Interviewer: A tryptophan sits among leucines and isoleucines at this site on a bacterial histidine phosphatase family protein, and our binder is a nanobody.

Target: MDGGVFLLVAFIRHGESELNRQGVLDGNSEAGLTEQGILQCMQLGQWIRHNLAEEAVIFSSPMRRARESAEYIRTAIAGKIYIDDRLGEAEFGHLQGKSVTDIDWDAEIGKSGVESAAHIRRRAYQFLEDQCKANQDKLVLVVTHGSFIRYLFSMIDSKFDLKCPVKNGSISLVEYQKPFGYRNAGFNITEFE

Starting nanobody: QVQLQESGGGLVQPGGSLRLSCAASGSLSFFSIMGWYRQAPGKQRELVAAIRFAGGTEYADSVKGRFTISRDNAKNTVYLQMNSLKPEDTAVYYCTAKQPSTGVEYWGQGTQVTVSS

Modelled complex:
């Protein structure tokens, strides 16, 4: 019986970026982390070391804020960082750089130039399936973005509310076991002090 | 919803060995930190050993080198191999699990270990 195949994946929204602090849609920008963003990532790294593992397989979105977050987390835990384009934020098209307070994300997803929920879910699912093949019995850390995480969790948890915020520097836990599949094991965890 | 069932306790002579097992049932997350606490009569509960899914372990100084914690993730079961037992190890041993996402702790009913000649 193949009940011994396990995957544990932790999804991290990068630390606060300069554009997050300004209330502006970050998207595909190359904005870096604020001092608070750095602190968030370092505190998260310590929490992971204490509560989950001293080493992990680390994947990051190619965007600067995610790469920097992964490096600060790695000051507390061991692991090589792999870049995976599937982990990028939703494509926002013409919405790039606009104030986030007046955008209805659920209404904009899928419109011309804005990535559909189905496409986000598909690339998230493909990534998870690759980890099930490659990284069984390991902790996988994934530094990524808010929309990616929300749509991933909506796919694996039928009770998930897409309006739930995903905080900068948060960690959200997914576990897998054959034949049961993927399960939400904790969402949007913060307050690491 | 989550139940922890200890087994393997008993009476043993000084210098002997015992192996405790703790099986988790229900919806316990595999991210949980599992471990063992013990409580001797008249004393406070103390950590004996803990283990994370990815294998990181922690031991009380009093048991280092004598006790080994291990985990079978497929069975969601934790083991405590206790060697070179001393009368001071006499206690009720409790299996524990702590979910990192919520901080919720689960406790078993305990199993008695008695080290006596």
């Amino acid at each position: 019986m193949d009940g011994g195949v396990f995957l544990l994946v932790a999804f991290i929204r990068h630390g606060e970026s300069e554009l997050n602090r300004q209330g502006v849609l970050d998207g595909n920008s190359e904005a870096g982390l604020t001092e608070q963003g750095i602190l968030q990532c370092m505190q998260l790294g310590q929490w992971i070391r204490h509560n989950l593992a001293e080493e992990a397989v680390i994947f990051s979105s190619p965007m600067r804020r995610a790469r920097e977050s992964a490096e600060y987390i790695r000051t507390a835990i061991a692991g090589k960082i792999y870049i995976d384009d599937r982990l990028g934020e939703a494509e926002f098209g013409h919405l790039q750089g606009k104030s986030v307070t007046d955008i209805d994300w659920d209404a904009e997803i899928g419109k011309s130039g804005v990535e559909s929920a189905a496409h986000i879910r598909r690339r998230a699912y493909q990534f998870l399936e690759d980890q099930c093949k490659a990284n069984q019995d390991k902790l996988v850390l994934v530094v990524t973005h808010g929309s990616f995480i929300r749509y991933l969790f909506s796919m694996i948890d039928s009770k998930f509310d897409l309006k739930c915020p995903v905080k900068n520097g948060s960690i959200s836990l997914v576990e897998y076991q054959k034949p049961f599949g993927y399960r939400n094991a904790g969402f949007n965890i913060t307050e690491f002090e | 919803q989550v139940q922890l069932q200890e087994s393997g306790g008993g009476l043993v002579q000084p210098g002997g060995s015992l192996r405790l097992s703790c099986a988790a049932s229900g919806s316990l997350s595999f991210f949980s930190i599992m471990g063992w606490y013990r409580q001797a009569p008249g004393k406070q509960r103390e950590l004996v050993a803990a283990i994370r899914f990815a294998g990181g372990t922690e031991y009380a100084d009093s048991v280092k080198g004598r006790f080994t914690i291990s985990r079978d993730n497929a069975k969601n079961t934790v083991y405590l191999q206790m060697n070179s037992l001393k009368p001071e190890d006499t206690a009720v041993y409790y299996c524990t699990a702590k979910q990192p996402s919520t901080g919720v702790e689960y406790w078993g009913q305990g199993t008695q270990v008695t080290v006596s000649s």

How do they meet?

Designer: Numbering sequentially along each chain, the target offers Trp47 and Leu52 on a helix, beside strand residues Leu8 and Leu173. All three nanobody CDR loops make contact. Structures and outcomes here are computed, with no experimental measurement. Each round alters the parent, the best design so far.

Interviewer: First come I33L and F53Y. Ile33 in CDR1 grazes target Asn51, and Phe53 in CDR2 rests on target Phe6, Leu8 and Asp137. Is the pair deleterious to binding?

Designer: Yes, it is predicted to be. No reliable pose emerges. A hydroxyl may sit poorly near Leu8, but either replacement could be responsible.

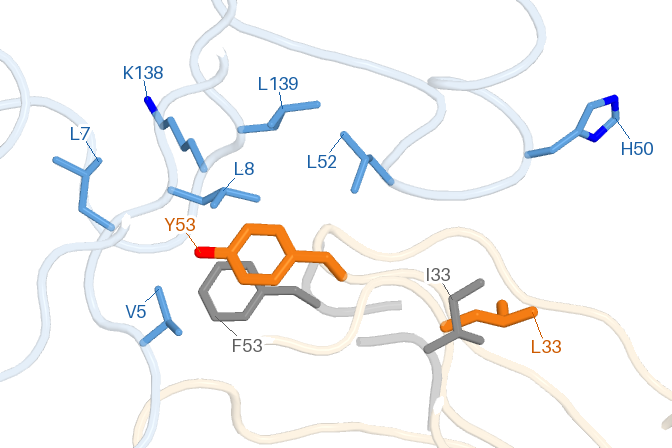
F53Y and I33L near target Leu8, His50 and Leu52, with old side chains gray, new ones orange and target residues blue. These views use one predicted model apiece and draw its polar contacts as dashes; some don't hold up in repeat predictions, and the text doesn't count them.

Interviewer: Phe30 in CDR1 touches target Phe6, Leu8, Glu175 and Gln177, while Ala54 in CDR2 touches target Ala53. True or false: F30Y with A54G boosts affinity.

Designer: False; predicted affinity stays about level, so the parent stands. Tyr30 hydrogen-bonds to target Gln177 but leaves Phe6, and Gly54 trades packing for a backbone bond to target Leu52. Gains and losses may cancel.

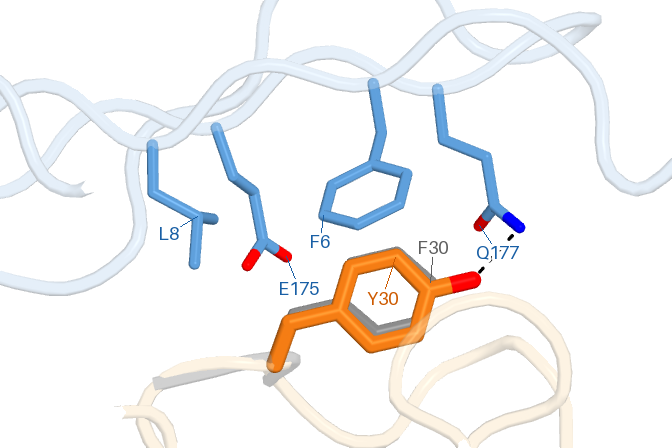
F30Y with target Phe6, Leu8, Glu175 and Gln177.

Interviewer: Next, F53L alters that ring beside target Leu8, and S101D replaces a CDR3 serine that bonds to target Ala185's backbone and touches Ile189. Would I regret ordering them?

Designer: Probably; predicted binding is far worse, without a dependable pose. Leucine may underfill the ring's space, or aspartate may bring charge into greasy surroundings.

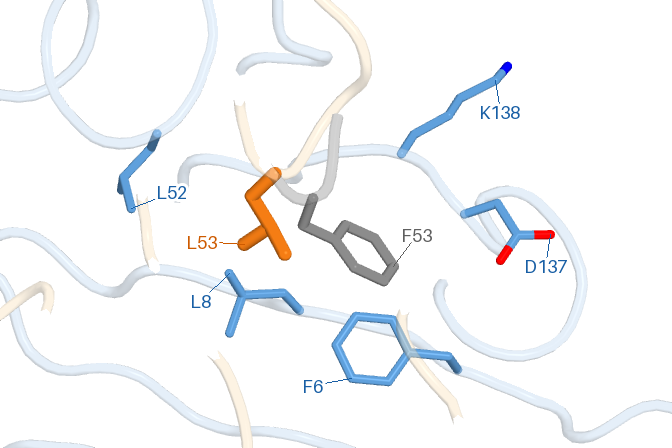
F53L with target Phe6, Leu8 and Leu52.

Interviewer: Are S32G and S101A deleterious? Ser32 in CDR1 has no stable contact, and Ser101 has that bond to target Ala185.

Designer: No, they are predicted to be advantageous, and both enter the parent. Gly32 brushes target Asn51 and Leu52, while Ala101 brushes Ala185, Gly186 and Ile189. The serine's bond seems dispensable. Smaller residues may let the loops settle, as binder Phe30 now reaches target Leu52 and Leu173.

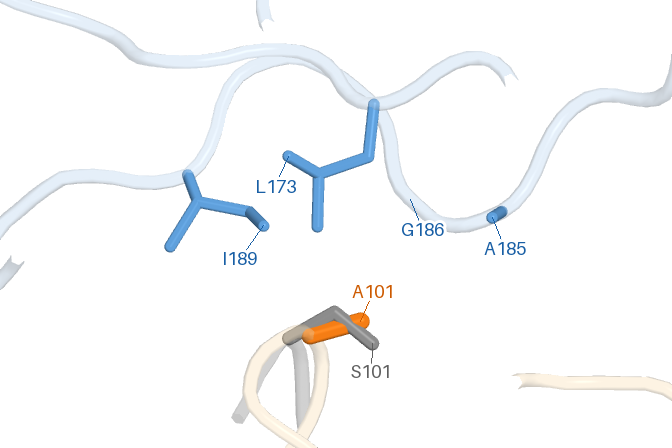
S101A with target Leu173, Ala185, Gly186 and Ile189.

Interviewer: Ile33 now leans on target Asn51, and Phe53 contacts target Phe6, Leu8 and Leu52's backbone. True or false: I33F with F53H raises affinity.

Designer: False; computed affinity falls sharply, and the pose becomes uncertain. Phe33 could crowd the helix, or histidine could be too polar beside Leu8.

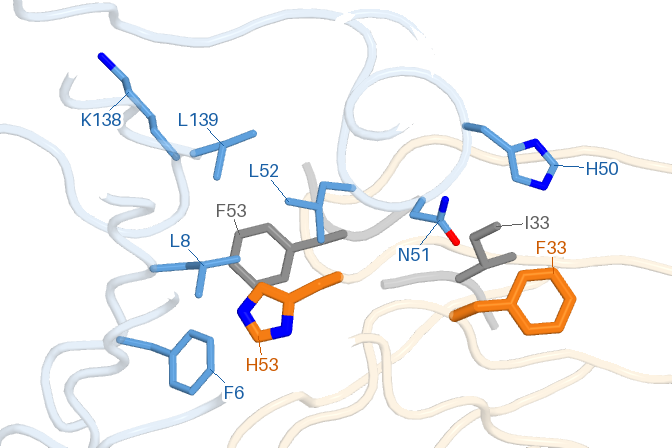
F53H and I33F with target Phe6, Leu8, Asn51 and Leu52.

Interviewer: Would I regret G32N with I33K? Both old residues face target Asn51, and Gly32 also skims Leu52.

Designer: Probably, since binding is expected to be much worse. There is no trustworthy pose to explain it, though added bulk or charge against the helix is plausible.

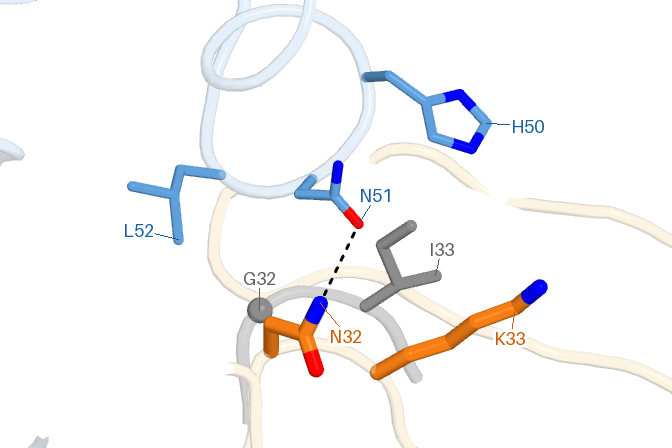
G32N and I33K with target His50, Asn51 and Leu52.

Interviewer: In CDR3, Pro100 lies on target Trp47 and Leu52, and Ala101 lightly meets Ala185, Gly186 and Ile189. Is P100F with A101Y deleterious?

Designer: No, the predicted advantage is large, and both carry forward. Phe100 keeps the proline's partners and adds target Asn51, Ile171 and Leu173. Tyr101 lies against target Trp47 and Ile189. The rings probably bury hydrophobic surface that the smaller residues leave open, though their shares cannot be separated.

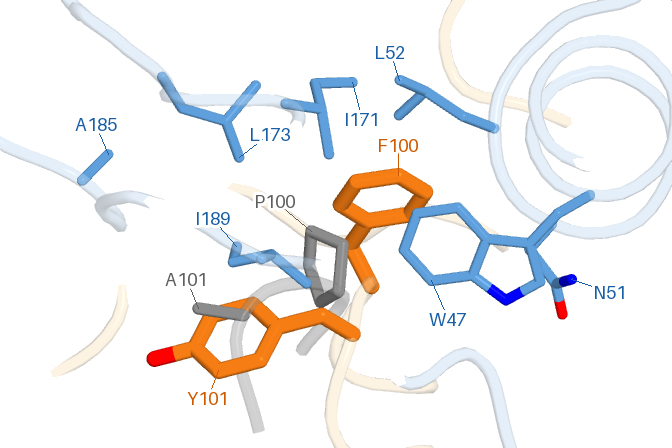
P100F and A101Y with target Trp47, Leu52, Ile171, Leu173 and Ile189.

Interviewer: Gly56 in CDR2 grazes target Glu54, and Tyr101 covers Trp47 and Ile189. True or false: G56N with Y101I boosts affinity.

Designer: False; modelled affinity drops a long way. Asn56 bonds to target Glu54's backbone, but binder Ala54 loses its own bond there. Ile101 keeps Ile189 and loses Trp47, suggesting that hydrophobicity without the ring's reach is insufficient.

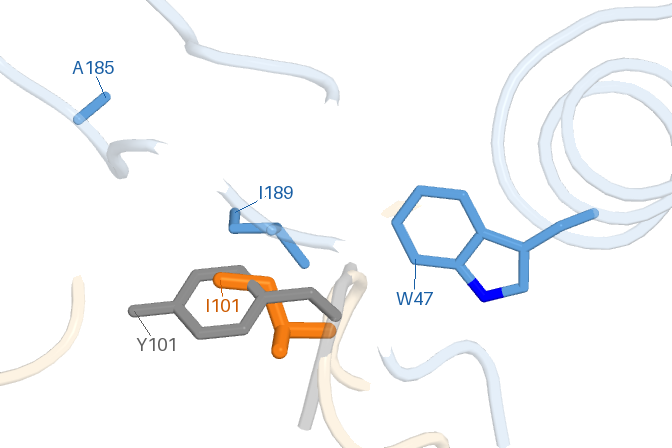
Y101I with target Trp47, Ala185 and Ile189.

Interviewer: What about G55W with Y101R, replacing that same tyrosine and a CDR2 glycine whose backbone bonds to target Glu54's? Would I regret it?

Designer: Probably; predicted binding is far weaker, with no convincing pose. Tryptophan may disturb the backbone pairing, or arginine may suit the hydrophobic patch poorly.

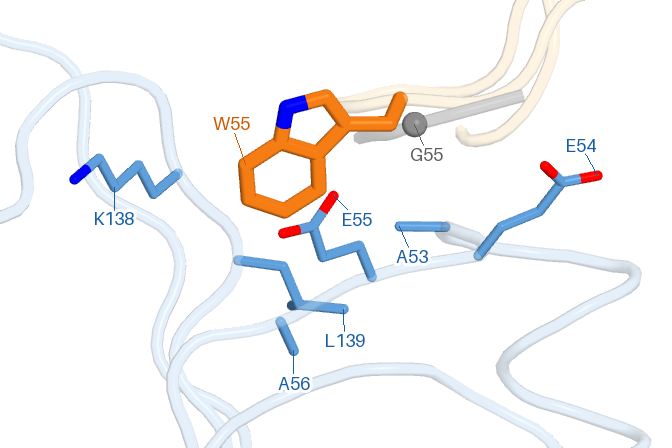
G55W with target Ala53, Glu54 and Glu55.

Interviewer: Is G55N with F100P deleterious? Gly55 pairs with target Glu54, and Phe100 spans the patch from Trp47 to Leu173.

Designer: Yes, strongly so in the prediction. Asn55 bonds to the backbone of target Glu54 and Glu55, but Pro100 holds only Trp47. Uncovering the patch probably costs more than those bonds return.

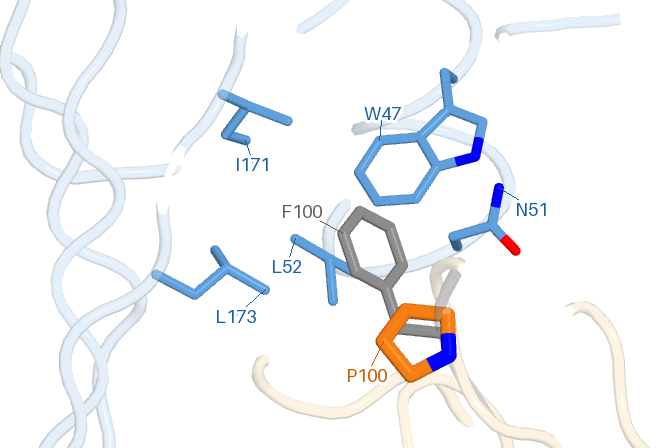
F100P with target Trp47, Asn51, Leu52, Ile171 and Leu173.

Interviewer: Phe30 now sits on target Val5 and Leu8, and Gly55 retains its backbone bond. True or false: F30W with G55R increases affinity.

Designer: False; expected affinity falls steeply. Trp30 trades target Val5 for Leu52 and Leu173, and Arg55 forms a salt bridge with target Glu55. As with Asn55, binder Ala54 loses its bond to target Glu54, so a side chain at 55 may upset the loop.

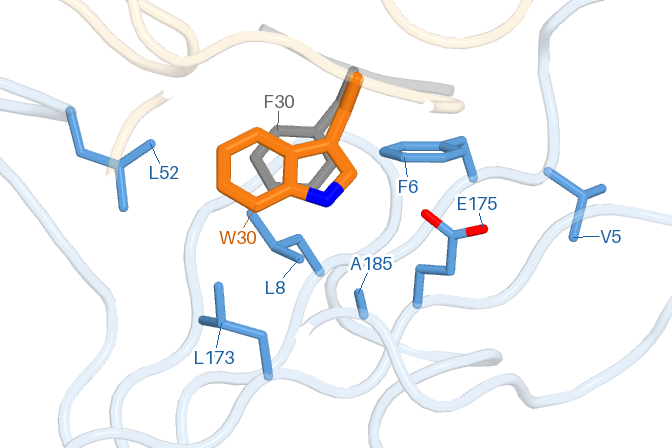
F30W with target Val5, Leu8, Leu52 and Leu173.

Interviewer: Would I regret F30I with K98S? Phe30 has those same partners, and Lys98 in CDR3 just reaches target Asn51.

Designer: Probably; computed binding is much poorer. Ile30 retains only target Leu8, Ser98 has no lasting contact, and binder Ser29 loses its bond to target Glu175. The smaller residue at 30 may loosen CDR1, though Ser98 could contribute.

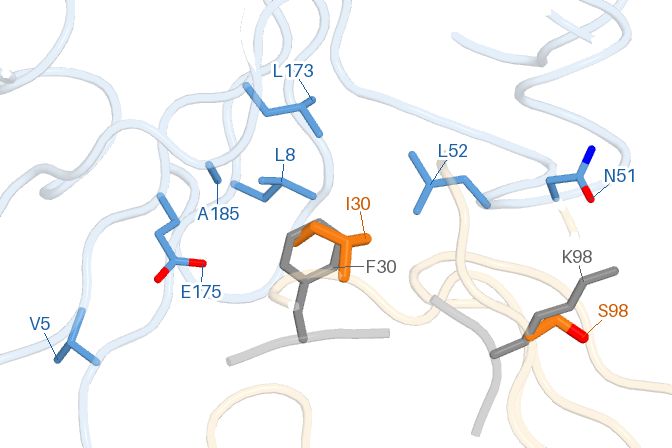
F30I and K98S with target Val5, Leu8 and Asn51.

Interviewer: Is G32N with K98S deleterious? Both old residues lightly touch target Asn51, and Gly32 also Leu52.

Designer: Yes, the predicted loss is large, and no clear pose forms. Both designs containing Asn32 lose their pose, hinting at limited room, but neither isolates it.

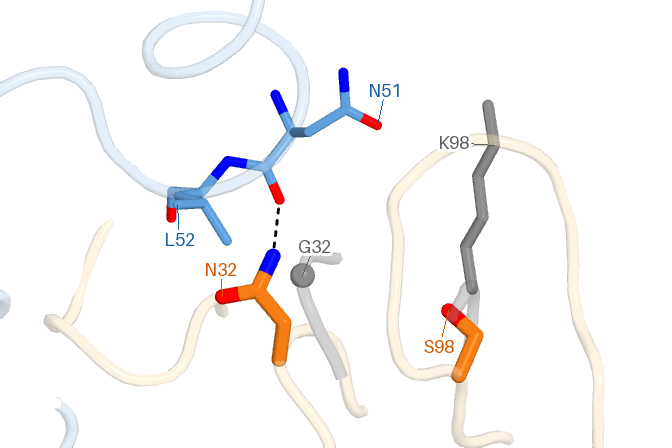
G32N and K98S with target Asn51 and Leu52.

Interviewer: Arg52 in CDR2 bonds to target Arg49's backbone, lies along Leu52 and Ala53, and forms a salt bridge with Glu54. Gly103 in CDR3 has no regular partner. True or false: R52K with G103L boosts affinity.

Designer: True, predicted affinity goes up, and both join the parent. Lys52 preserves the arginine's contacts, Leu103 rests on target Asn51, and binder Tyr101 gains target Leu173. Extra CDR3 packing is a plausible cause, although the lysine may also help.

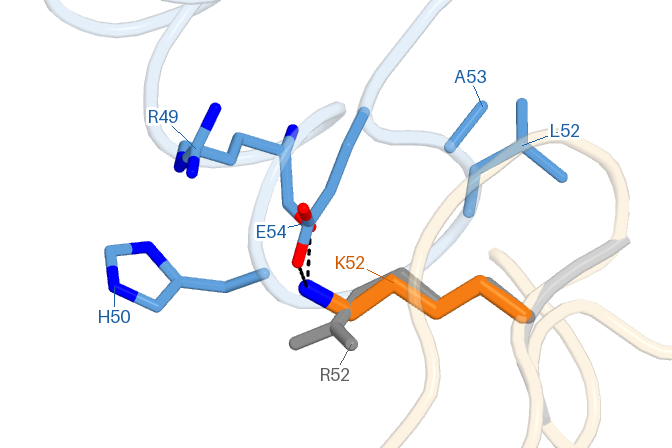
R52K with target Arg49, Leu52, Ala53 and Glu54.

Interviewer: Would I regret K52N with A54V? Lys52 holds that salt bridge, and Ala54 pairs with the backbone of target Glu54 and Glu55.

Designer: Probably; modelled binding is far worse, with no credible pose. Asparagine lacks lysine's reach and charge, and branched valine could hinder the backbone pairing.

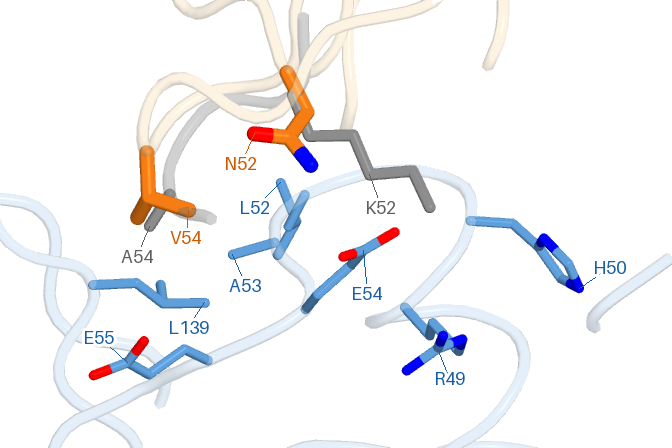
K52N and A54V with target Arg49, Ala53, Glu54 and Glu55.

Interviewer: Ser29 in CDR1 touches target Gly4 and bonds to Glu175, while Phe100 fills the Trp47 patch. Is S29Y with F100G deleterious?

Designer: Yes, predicted binding is worse. Tyr29 moves onto target Ala185, giving up the serine's bond, and Gly100 makes no sustained contact. The vacated patch is a likely cost, perhaps softened by new backbone bonds from CDR1.

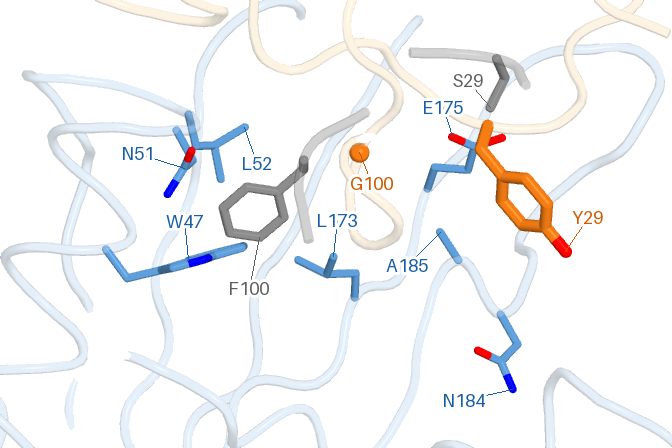
F100G and S29Y with target Trp47, Leu52, Glu175 and Ala185.

Interviewer: Which design comes out best overall?

Designer: The one carrying S32G, R52K, P100F, S101Y and G103L. It is predicted to bind far better than the start, with a confidently modelled interface.

Final nanobody: QVQLQESGGGLVQPGGSLRLSCAASGSLSFFGIMGWYRQAPGKQRELVAAIKFAGGTEYADSVKGRFTISRDNAKNTVYLQMNSLKPEDTAVYYCTAKQFYTLVEYWGQGTQVTVSS

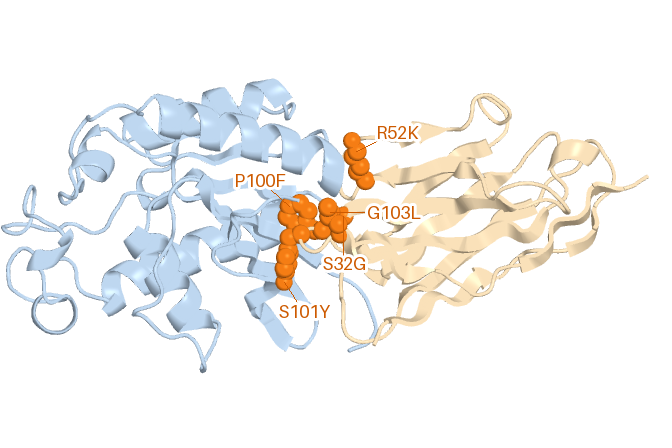
The final complex, with the target pale blue, the binder pale orange and side chains differing from the start as orange spheres.

Interviewer: So what does this target want from a binder?

Designer: The predictions favor aromatic rings on its hydrophobic surface: Phe100 and Tyr101 over target Trp47, Leu173 and their neighbors, and Phe30 and Phe53 against target Val5 and Leu8. Tyrosine also appears tolerated at 30. At the edges, they favor a long positive side chain at binder 52 for target Glu54, small residues at 54 and 55 for backbone pairing, and Ser29 for target Glu175. Beside target Asn51, they favor Gly32, Ile33 and Leu103.

They disfavor shrinking the CDR3 rings, placing charge at 101, replacing Phe53, or enlarging the glycines at 32 and 55, even for new polar bonds. Because replacements come in pairs, each single-position preference remains an inference.